# A nanobody interface with a DUF5348 protein

A glutamate on one strand of the target stands out at this site, because both CDR1 and CDR3 of the starting nanobody (VHH) reach its side chain. The target is a DUF5348 domain-containing protein from Sphingobacteriaceae, and the sequence shown may be one domain of it.

Target sequence: MGLPLRITFDDKDYVYQIVNSKLVGPNTTELELLLNGEKVEIVKDARMVWTLKDGGIVLDPNLVQALGRSVSLRLRM

Starting nanobody: QLQLVESGGGLVQAGGSMRLSCAASRNIESRDVGWHRQAPGKQRELVAKIMGGRIDYADSVKGRFTISRDNTKNTVYLQMNSLKVEDTAVYYCAARNGKIDLVYWGQGTQVTVSS

Computed backbone of the complex, before any changes:
Amino acid sequence: MGLPLRITFDDKDYVYQIVNSKLVGPNTTELELLLNGEKVEIVKDARMVWTLKDGGIVLDPNLVQALGRSVSLRLRM
Amino acid sequence: QLQLVESGGGLVQAGGSMRLSCAASRNIESRDVGWHRQAPGKQRELVAKIMGGRIDYADSVKGRFTISRDNTKNTVYLQMNSLKVEDTAVYYCAARNGKIDLVYWGQGTQVTVSS
Repeated sequence: MGLPLRITFDDKDYVYQIVNSKLVGPNTTELELLLNGEKVEIVKDARMVWTLKDGGIVLDPNLVQALGRSVSLRLRM
Repeated sequence: QLQLVESGGGLVQAGGSMRLSCAASRNIESRDVGWHRQAPGKQRELVAKIMGGRIDYADSVKGRFTISRDNTKNTVYLQMNSLKVEDTAVYYCAARNGKIDLVYWGQGTQVTVSS
């Protein structure tokens, strides 16, 4: 479990944690996050776009992309 | 991971009654909960919701449907009375974390009202 990290999106602050942060590397295409304590799994597709893995969950797709980019920048992926 | 499973759907004659249940895998007391439905070729529409202490119904179901929840069972109900053929649809349970606008959907249960 990674340390809590913060992003600002659309003038709101969000806190996330990477569940298996030690396993994240340059080729990582799936991330398991806790977003304000709720489990969210995101995947990076062949177009380098982050989307939700689970079709039964709805979250703003622009927030999902912001989360994936934040992880990439903070962990130099 | 919060999961929602609907049950109680099936075939019913017009004028009849049916109760749908939505079982949540975790506590949902703090969430906005509701029922939506989607008829073939139509957009999914809100049927009923509980948001805090407020209950709202679509005009088409007022007086006939009742939403409730039992927080001790993590279950949301939809009691449907005086059913009409136009109530035929797949009914979906939804739970929303309003702080982050994250919505969980169930897989749906078919309700078919025959004349």

Numbering is sequential along each chain and follows no antibody scheme. Every structure and binding outcome here comes from computation, not experiment.

The glutamate is target E38. At the start it forms a salt bridge with binder R31 in CDR1 and hydrogen bonds with N97 and Y104 in CDR3. Binder I100 and L102 supply hydrophobic contacts, while V103 and framework residue W105 pair with the backbone of a target loop. Each round makes one mutation in the incumbent, the best design so far, and is judged against it.

## CDR3 along the target's G56–L59 loop

Round 1 makes V103F in CDR3, which is expected to reduce affinity sharply. In the incumbent, V103 shares a main-chain hydrogen bond with target V58, but the variant has no reliably predicted binding pose. Phenylalanine offers the same backbone groups, so the likely difficulty is fitting its ring where the chains run close together.

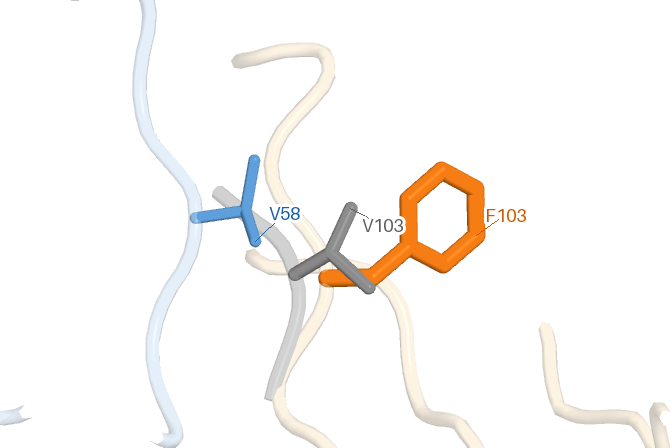
V103F is overlaid on the incumbent's pose near target V58, with the old side chain in gray, the new one in orange and the target in blue. Dashes in these pictures mark polar contacts in a single prediction; the text counts only contacts that most of the models share.

In round 2, Y104E is expected to hurt badly. The tyrosine donates a hydrogen bond to target E38 and rests against target I57. With glutamate, the nanobody cannot be placed with confidence. A negative charge beside E38 would plausibly be repelled, and the mutation also removes the ring that covers I57.

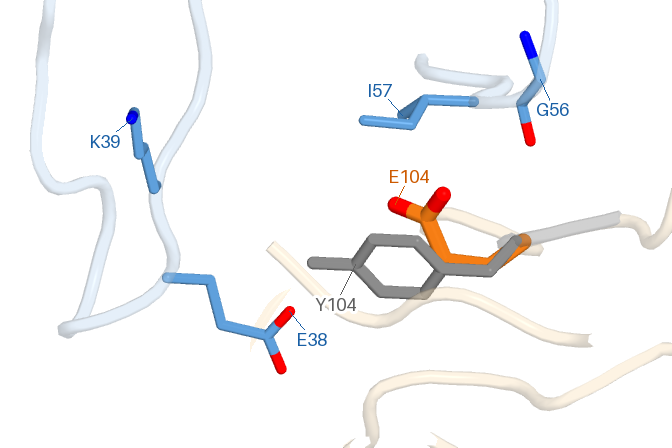
Y104E is laid onto the incumbent's pose beside target E38, K39, G56 and I57.

Round 3 tests L102T, and a large loss of affinity is expected. The leucine lies against target I57 and L59, a natural match of aliphatic side chains. Threonine is shorter and partly polar, so it probably covers this patch poorly, although the modelled complex is too uncertain to show its contacts.

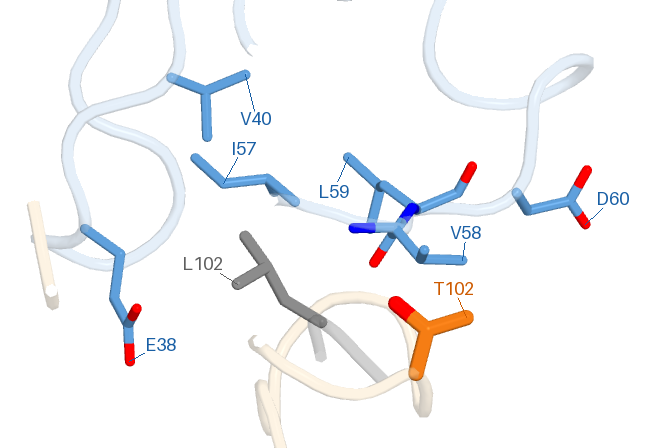
L102T is superimposed on the incumbent's pose, with target V40, I57 and L59 among the surrounding residues.

## The middle of CDR3, from target K12 to I57

K99D, in round 4, is expected to enhance affinity. Binder K99 has no lasting contact with the target, whereas D99 makes a hydrogen bond, involving backbone, with target K12. Exchanging a positive charge for a negative one likely suits the approach to that lysine. Elsewhere, binder Y104 gains packing against target E38 as N97 loses it. The K99D variant becomes the incumbent.

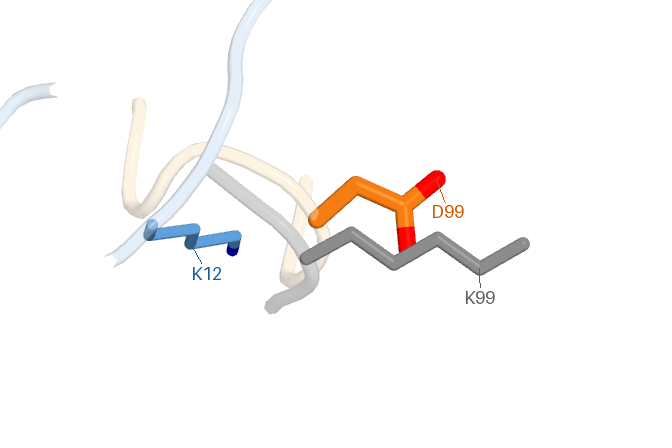
K99D is shown next to target K12.

Round 5 brings L102G, which is expected to hurt severely. In this incumbent the leucine's packing partner is target I57, and without the side chain no dependable pose emerges. Glycine leaves nothing to cover the hydrophobic surface and may also make CDR3 more flexible.

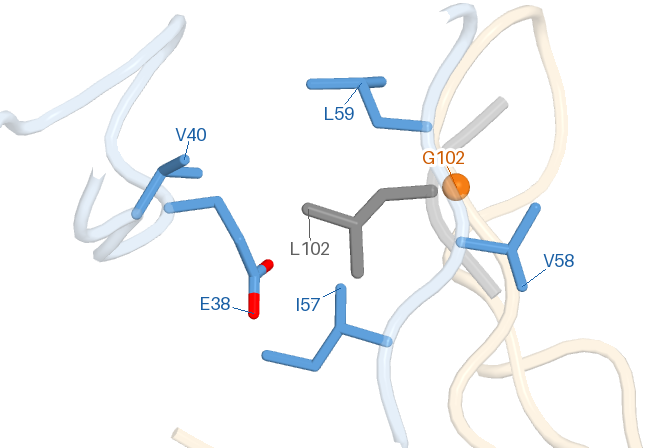
L102G is placed on the incumbent's pose near target V40, I57, V58 and L59.

Round 6 puts a ring at the same position with L102F, and affinity is expected to fall steeply. Leucine's contact with target I57 gives way to an uncertain placement of the whole binder. Taken with threonine and glycine, this suggests that the position needs leucine's size and shape as well as its hydrophobicity.

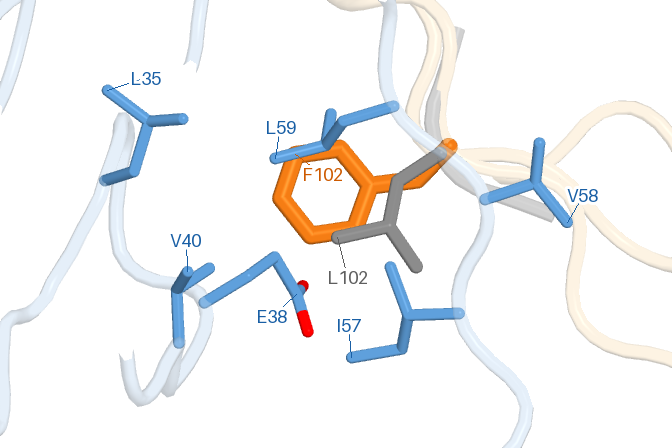
L102F appears among target L35, E38, V40, I57 and L59.

D101E, the CDR3 mutation of round 7, is expected to reduce affinity greatly. The aspartate only grazes target V58 and L59. Glutamate does the same and also brushes target K12, while packing against target E38 shifts from binder Y104 back to N97. These small changes do not explain so large an effect.

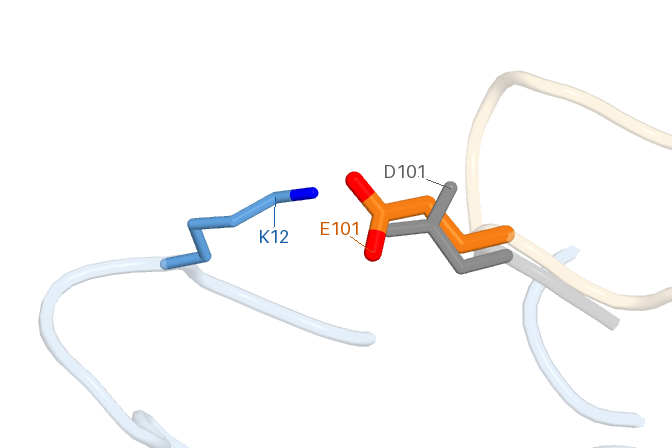
D101E is drawn with target K12.

## CDR3 around target E38, Y14 and L35

Round 8 introduces N97Y, which is expected to hurt considerably. The incumbent's N97 hydrogen-bonds to target E38 through a compact polar residue, and the tyrosine variant yields no trustworthy pose. Tyrosine can also donate a hydrogen bond, but its hydroxyl sits much farther from the backbone and probably cannot reproduce that geometry.

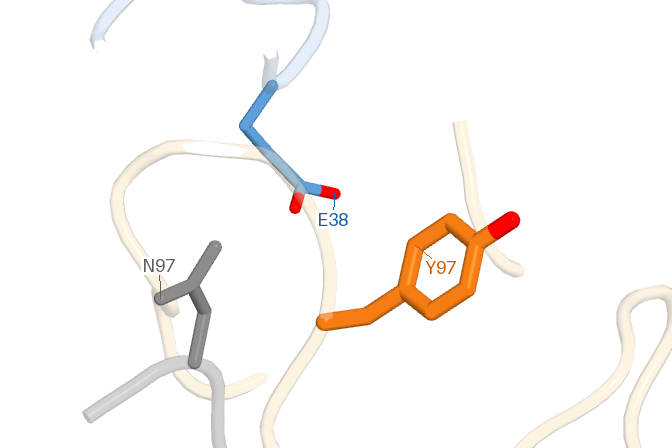
N97Y is overlaid on the incumbent's pose beside target E38.

With N97F in round 9, a large drop in affinity is expected. The asparagine's bond to target E38 has no clear replacement, since the binding arrangement becomes uncertain. Phenylalanine has no side-chain donor, and the similar result with tyrosine points to aromatic bulk as a shared problem.

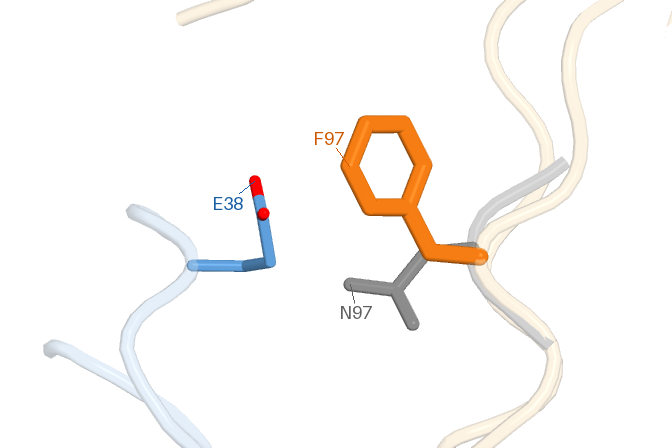
N97F is shown with target E38.

Round 10 makes D101I, and this is expected to hurt a great deal. Although D101 only skims target V58 and L59, the isoleucine variant cannot be positioned reliably. Since both a longer acid and a hydrophobic residue fare poorly, aspartate may help shape CDR3 itself, a role its target contacts cannot establish.

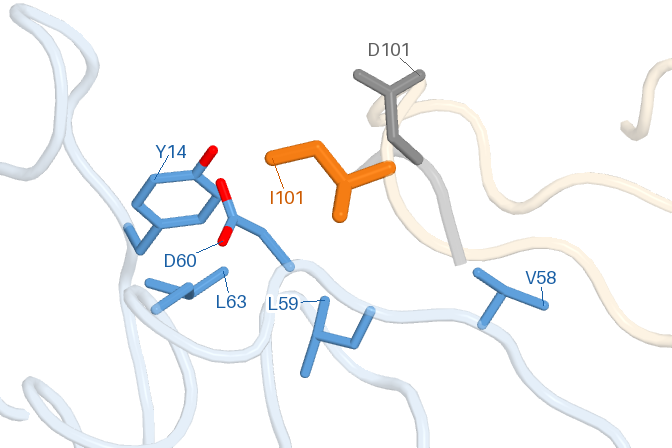
D101I is seen with target Y14, V58, L59, D60 and L63.

In round 11, I100W is expected to reduce affinity sharply. The isoleucine nestles against target Y14, L35, N36 and E38, where a branched hydrocarbon can meet both hydrophobic residues and the carbon portions of polar ones. Tryptophan leaves the pose unresolved, perhaps because its indole is too large for the space.

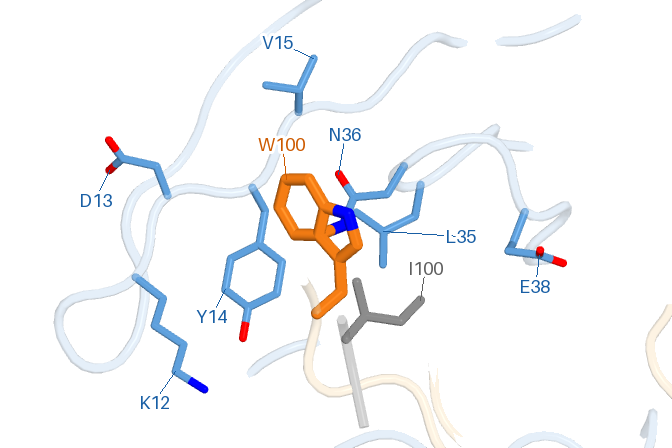
I100W is displayed with nearby target residues including K12, Y14, L35, N36 and E38.

Round 12 tries G98S in CDR3, a mutation that is expected to help. The glycine makes only glancing contact with target K12, and the serine has no consistent target partner, so direct contacts do not account for the gain. One possibility is that serine limits the loop's flexibility. G98S joins K99D in the incumbent.

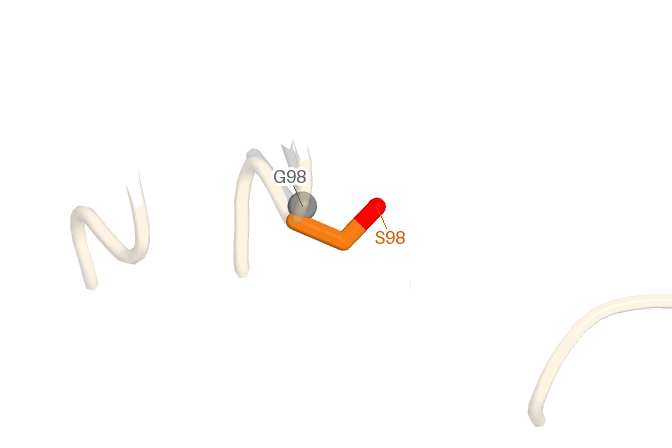
G98S is shown with no target residue close enough to be drawn.

I100V follows in round 13 and is expected to hurt substantially. Valine keeps the isoleucine's contacts with target Y14, L35 and N36 but no longer reaches E38. The side chains differ by a single carbon, which suggests that spanning the whole patch matters.

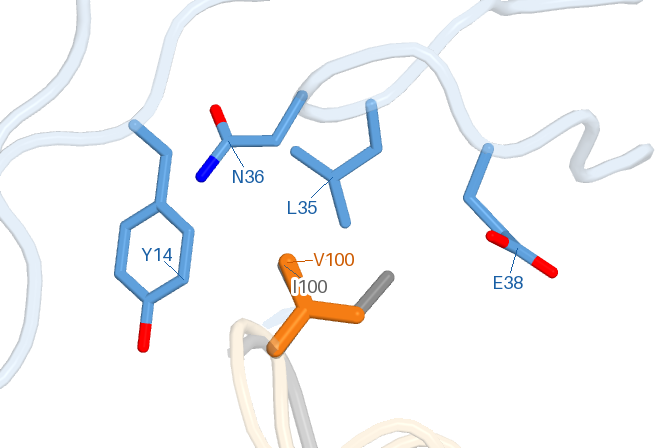
I100V sits among target Y14, L35, N36 and E38.

Round 14 makes Y104H, which is expected to enhance affinity. The tyrosine hydrogen-bonds to target E38 and lies against both E38 and I57, whereas histidine keeps only the I57 contact. Those losses do not explain an improvement, but they indicate that this hydrogen bond is dispensable. Alongside Y104E, the result suggests that a ring without negative charge suits the position. The incumbent now carries G98S, K99D and Y104H.

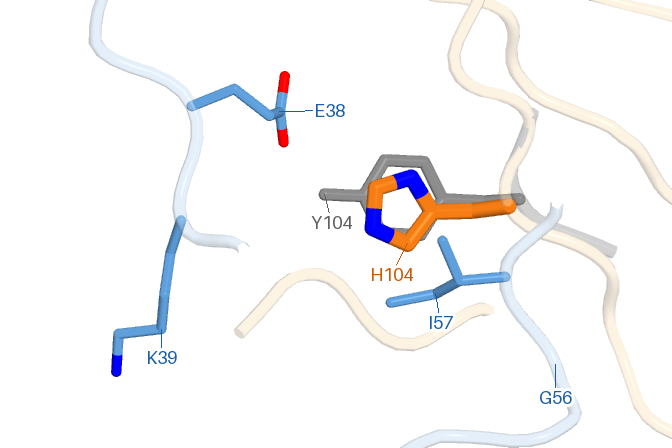
Y104H is pictured beside target E38, K39, G56 and I57.

Round 15 repeats N97Y on this incumbent, and it is expected to hurt badly. N97 still bonds to target E38 before the mutation, and with tyrosine there is again no convincing pose. The changes at binder positions 98 and 104 apparently do not make room for a ring here.

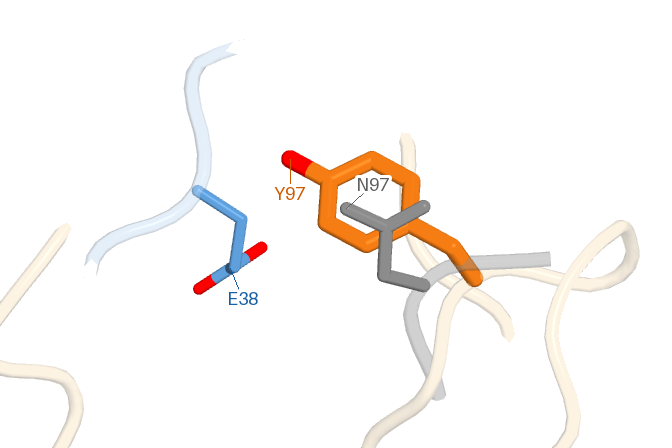
N97Y is superimposed on the pose of the H104 incumbent near target E38.

For I100M in round 16, the expectation is much reduced affinity. Methionine retains contact with target L35 and E38 but gives up Y14 and N36. The incumbent's hydrogen bond from binder D99 to target N36 also disappears. With larger, smaller and unbranched replacements all faring poorly, isoleucine's particular shape seems to be what fits.

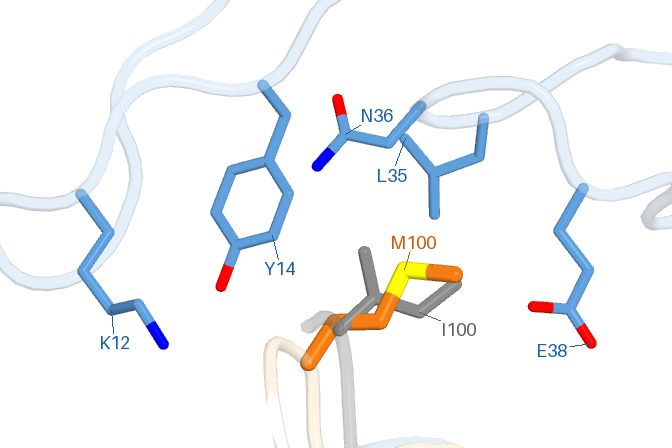
I100M is drawn among target K12, Y14, L35, N36 and E38.

Round 17 tests N97S, which is expected to hurt. The asparagine's hydrogen bond to target E38 dwindles to a marginal contact with serine. The hydroxyl is polar but probably falls short of the carboxylate. The penalty is milder than for the aromatic residues, consistent with losing a bond without adding bulk.

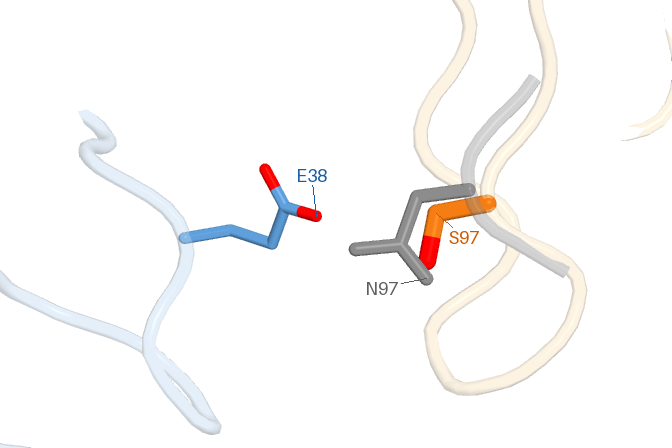
N97S appears next to target E38.

## CDR1 opposite target E38

In round 18, R31N is expected to reduce affinity. The arginine forms a salt bridge with target E38, while the shorter, neutral asparagine holds no stable contact with the target. Binder N97 gains packing against E38, and D99 loses its hydrogen bond to target N36. Both the reach and the charge of arginine may be missed.

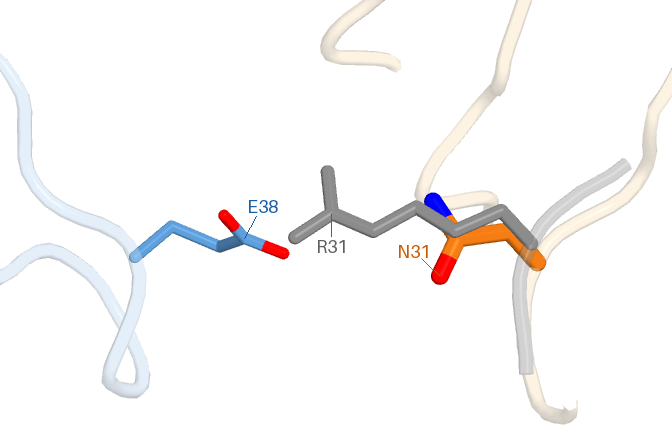
R31N is shown with target E38.

Round 19 makes R31Q, and this too is expected to hurt. Glutamine reaches target E38, but a neutral hydrogen bond replaces the salt bridge. Binder N97 again settles against E38, and the bond from D99 to target N36 is again lost. Reach alone appears insufficient, which points to a contribution from the positive charge.

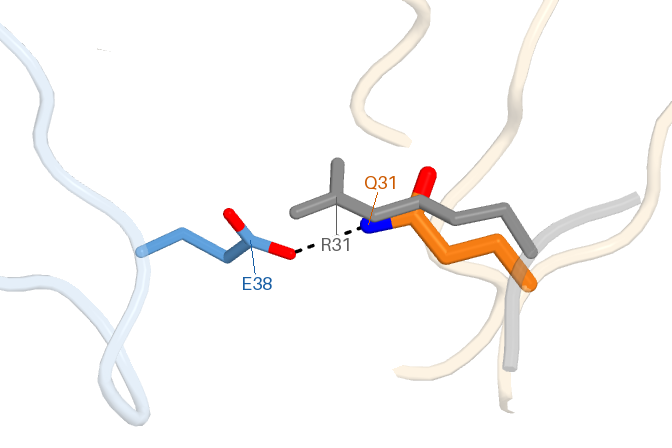
R31Q is pictured beside target E38.

## The whole interface

The best design overall carries G98S, K99D and Y104H, which together are expected to enhance affinity greatly over the start.

Final nanobody: QLQLVESGGGLVQAGGSMRLSCAASRNIESRDVGWHRQAPGKQRELVAKIMGGRIDYADSVKGRFTISRDNTKNTVYLQMNSLKVEDTAVYYCAARNSDIDLVHWGQGTQVTVSS

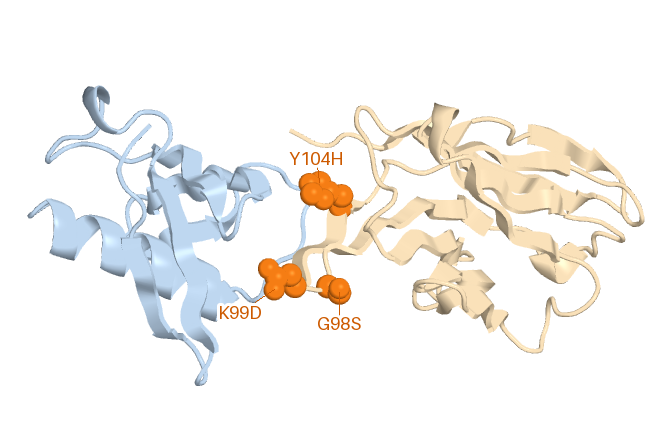
The final complex has the target in pale blue and the binder in pale orange, with side chains that differ from the start as orange spheres.

In this confidently modelled interface, CDR3 does most of the work. The predictions favor closely fitted aliphatic side chains, with binder I100 across target Y14, L35, N36 and E38, and binder L102 against target I57 and L59. Binder V103 and W105 pair backbone to backbone with target V58 and G56, respectively. Between them, histidine is the preferred ring at 104, resting on target I57.

Around that core, the predictions favor complementary charges and polar groups of suitable length. Target E38 takes a salt bridge from binder R31 and a hydrogen bond from N97. In the final design, binder D99 forms a salt bridge and a backbone hydrogen bond with target K12, and also bonds to target N36. Serine at 98 and aspartate at 101 are preferred despite little direct contact.

The predictions argue against aromatic bulk at binder positions 97, 100, 102 and 103, shorter side chains at 97, 100 and 102, an acid at 104, and neutral amides at 31. Even conservative mutations such as I100V, I100M and D101E are expected to reduce affinity sharply.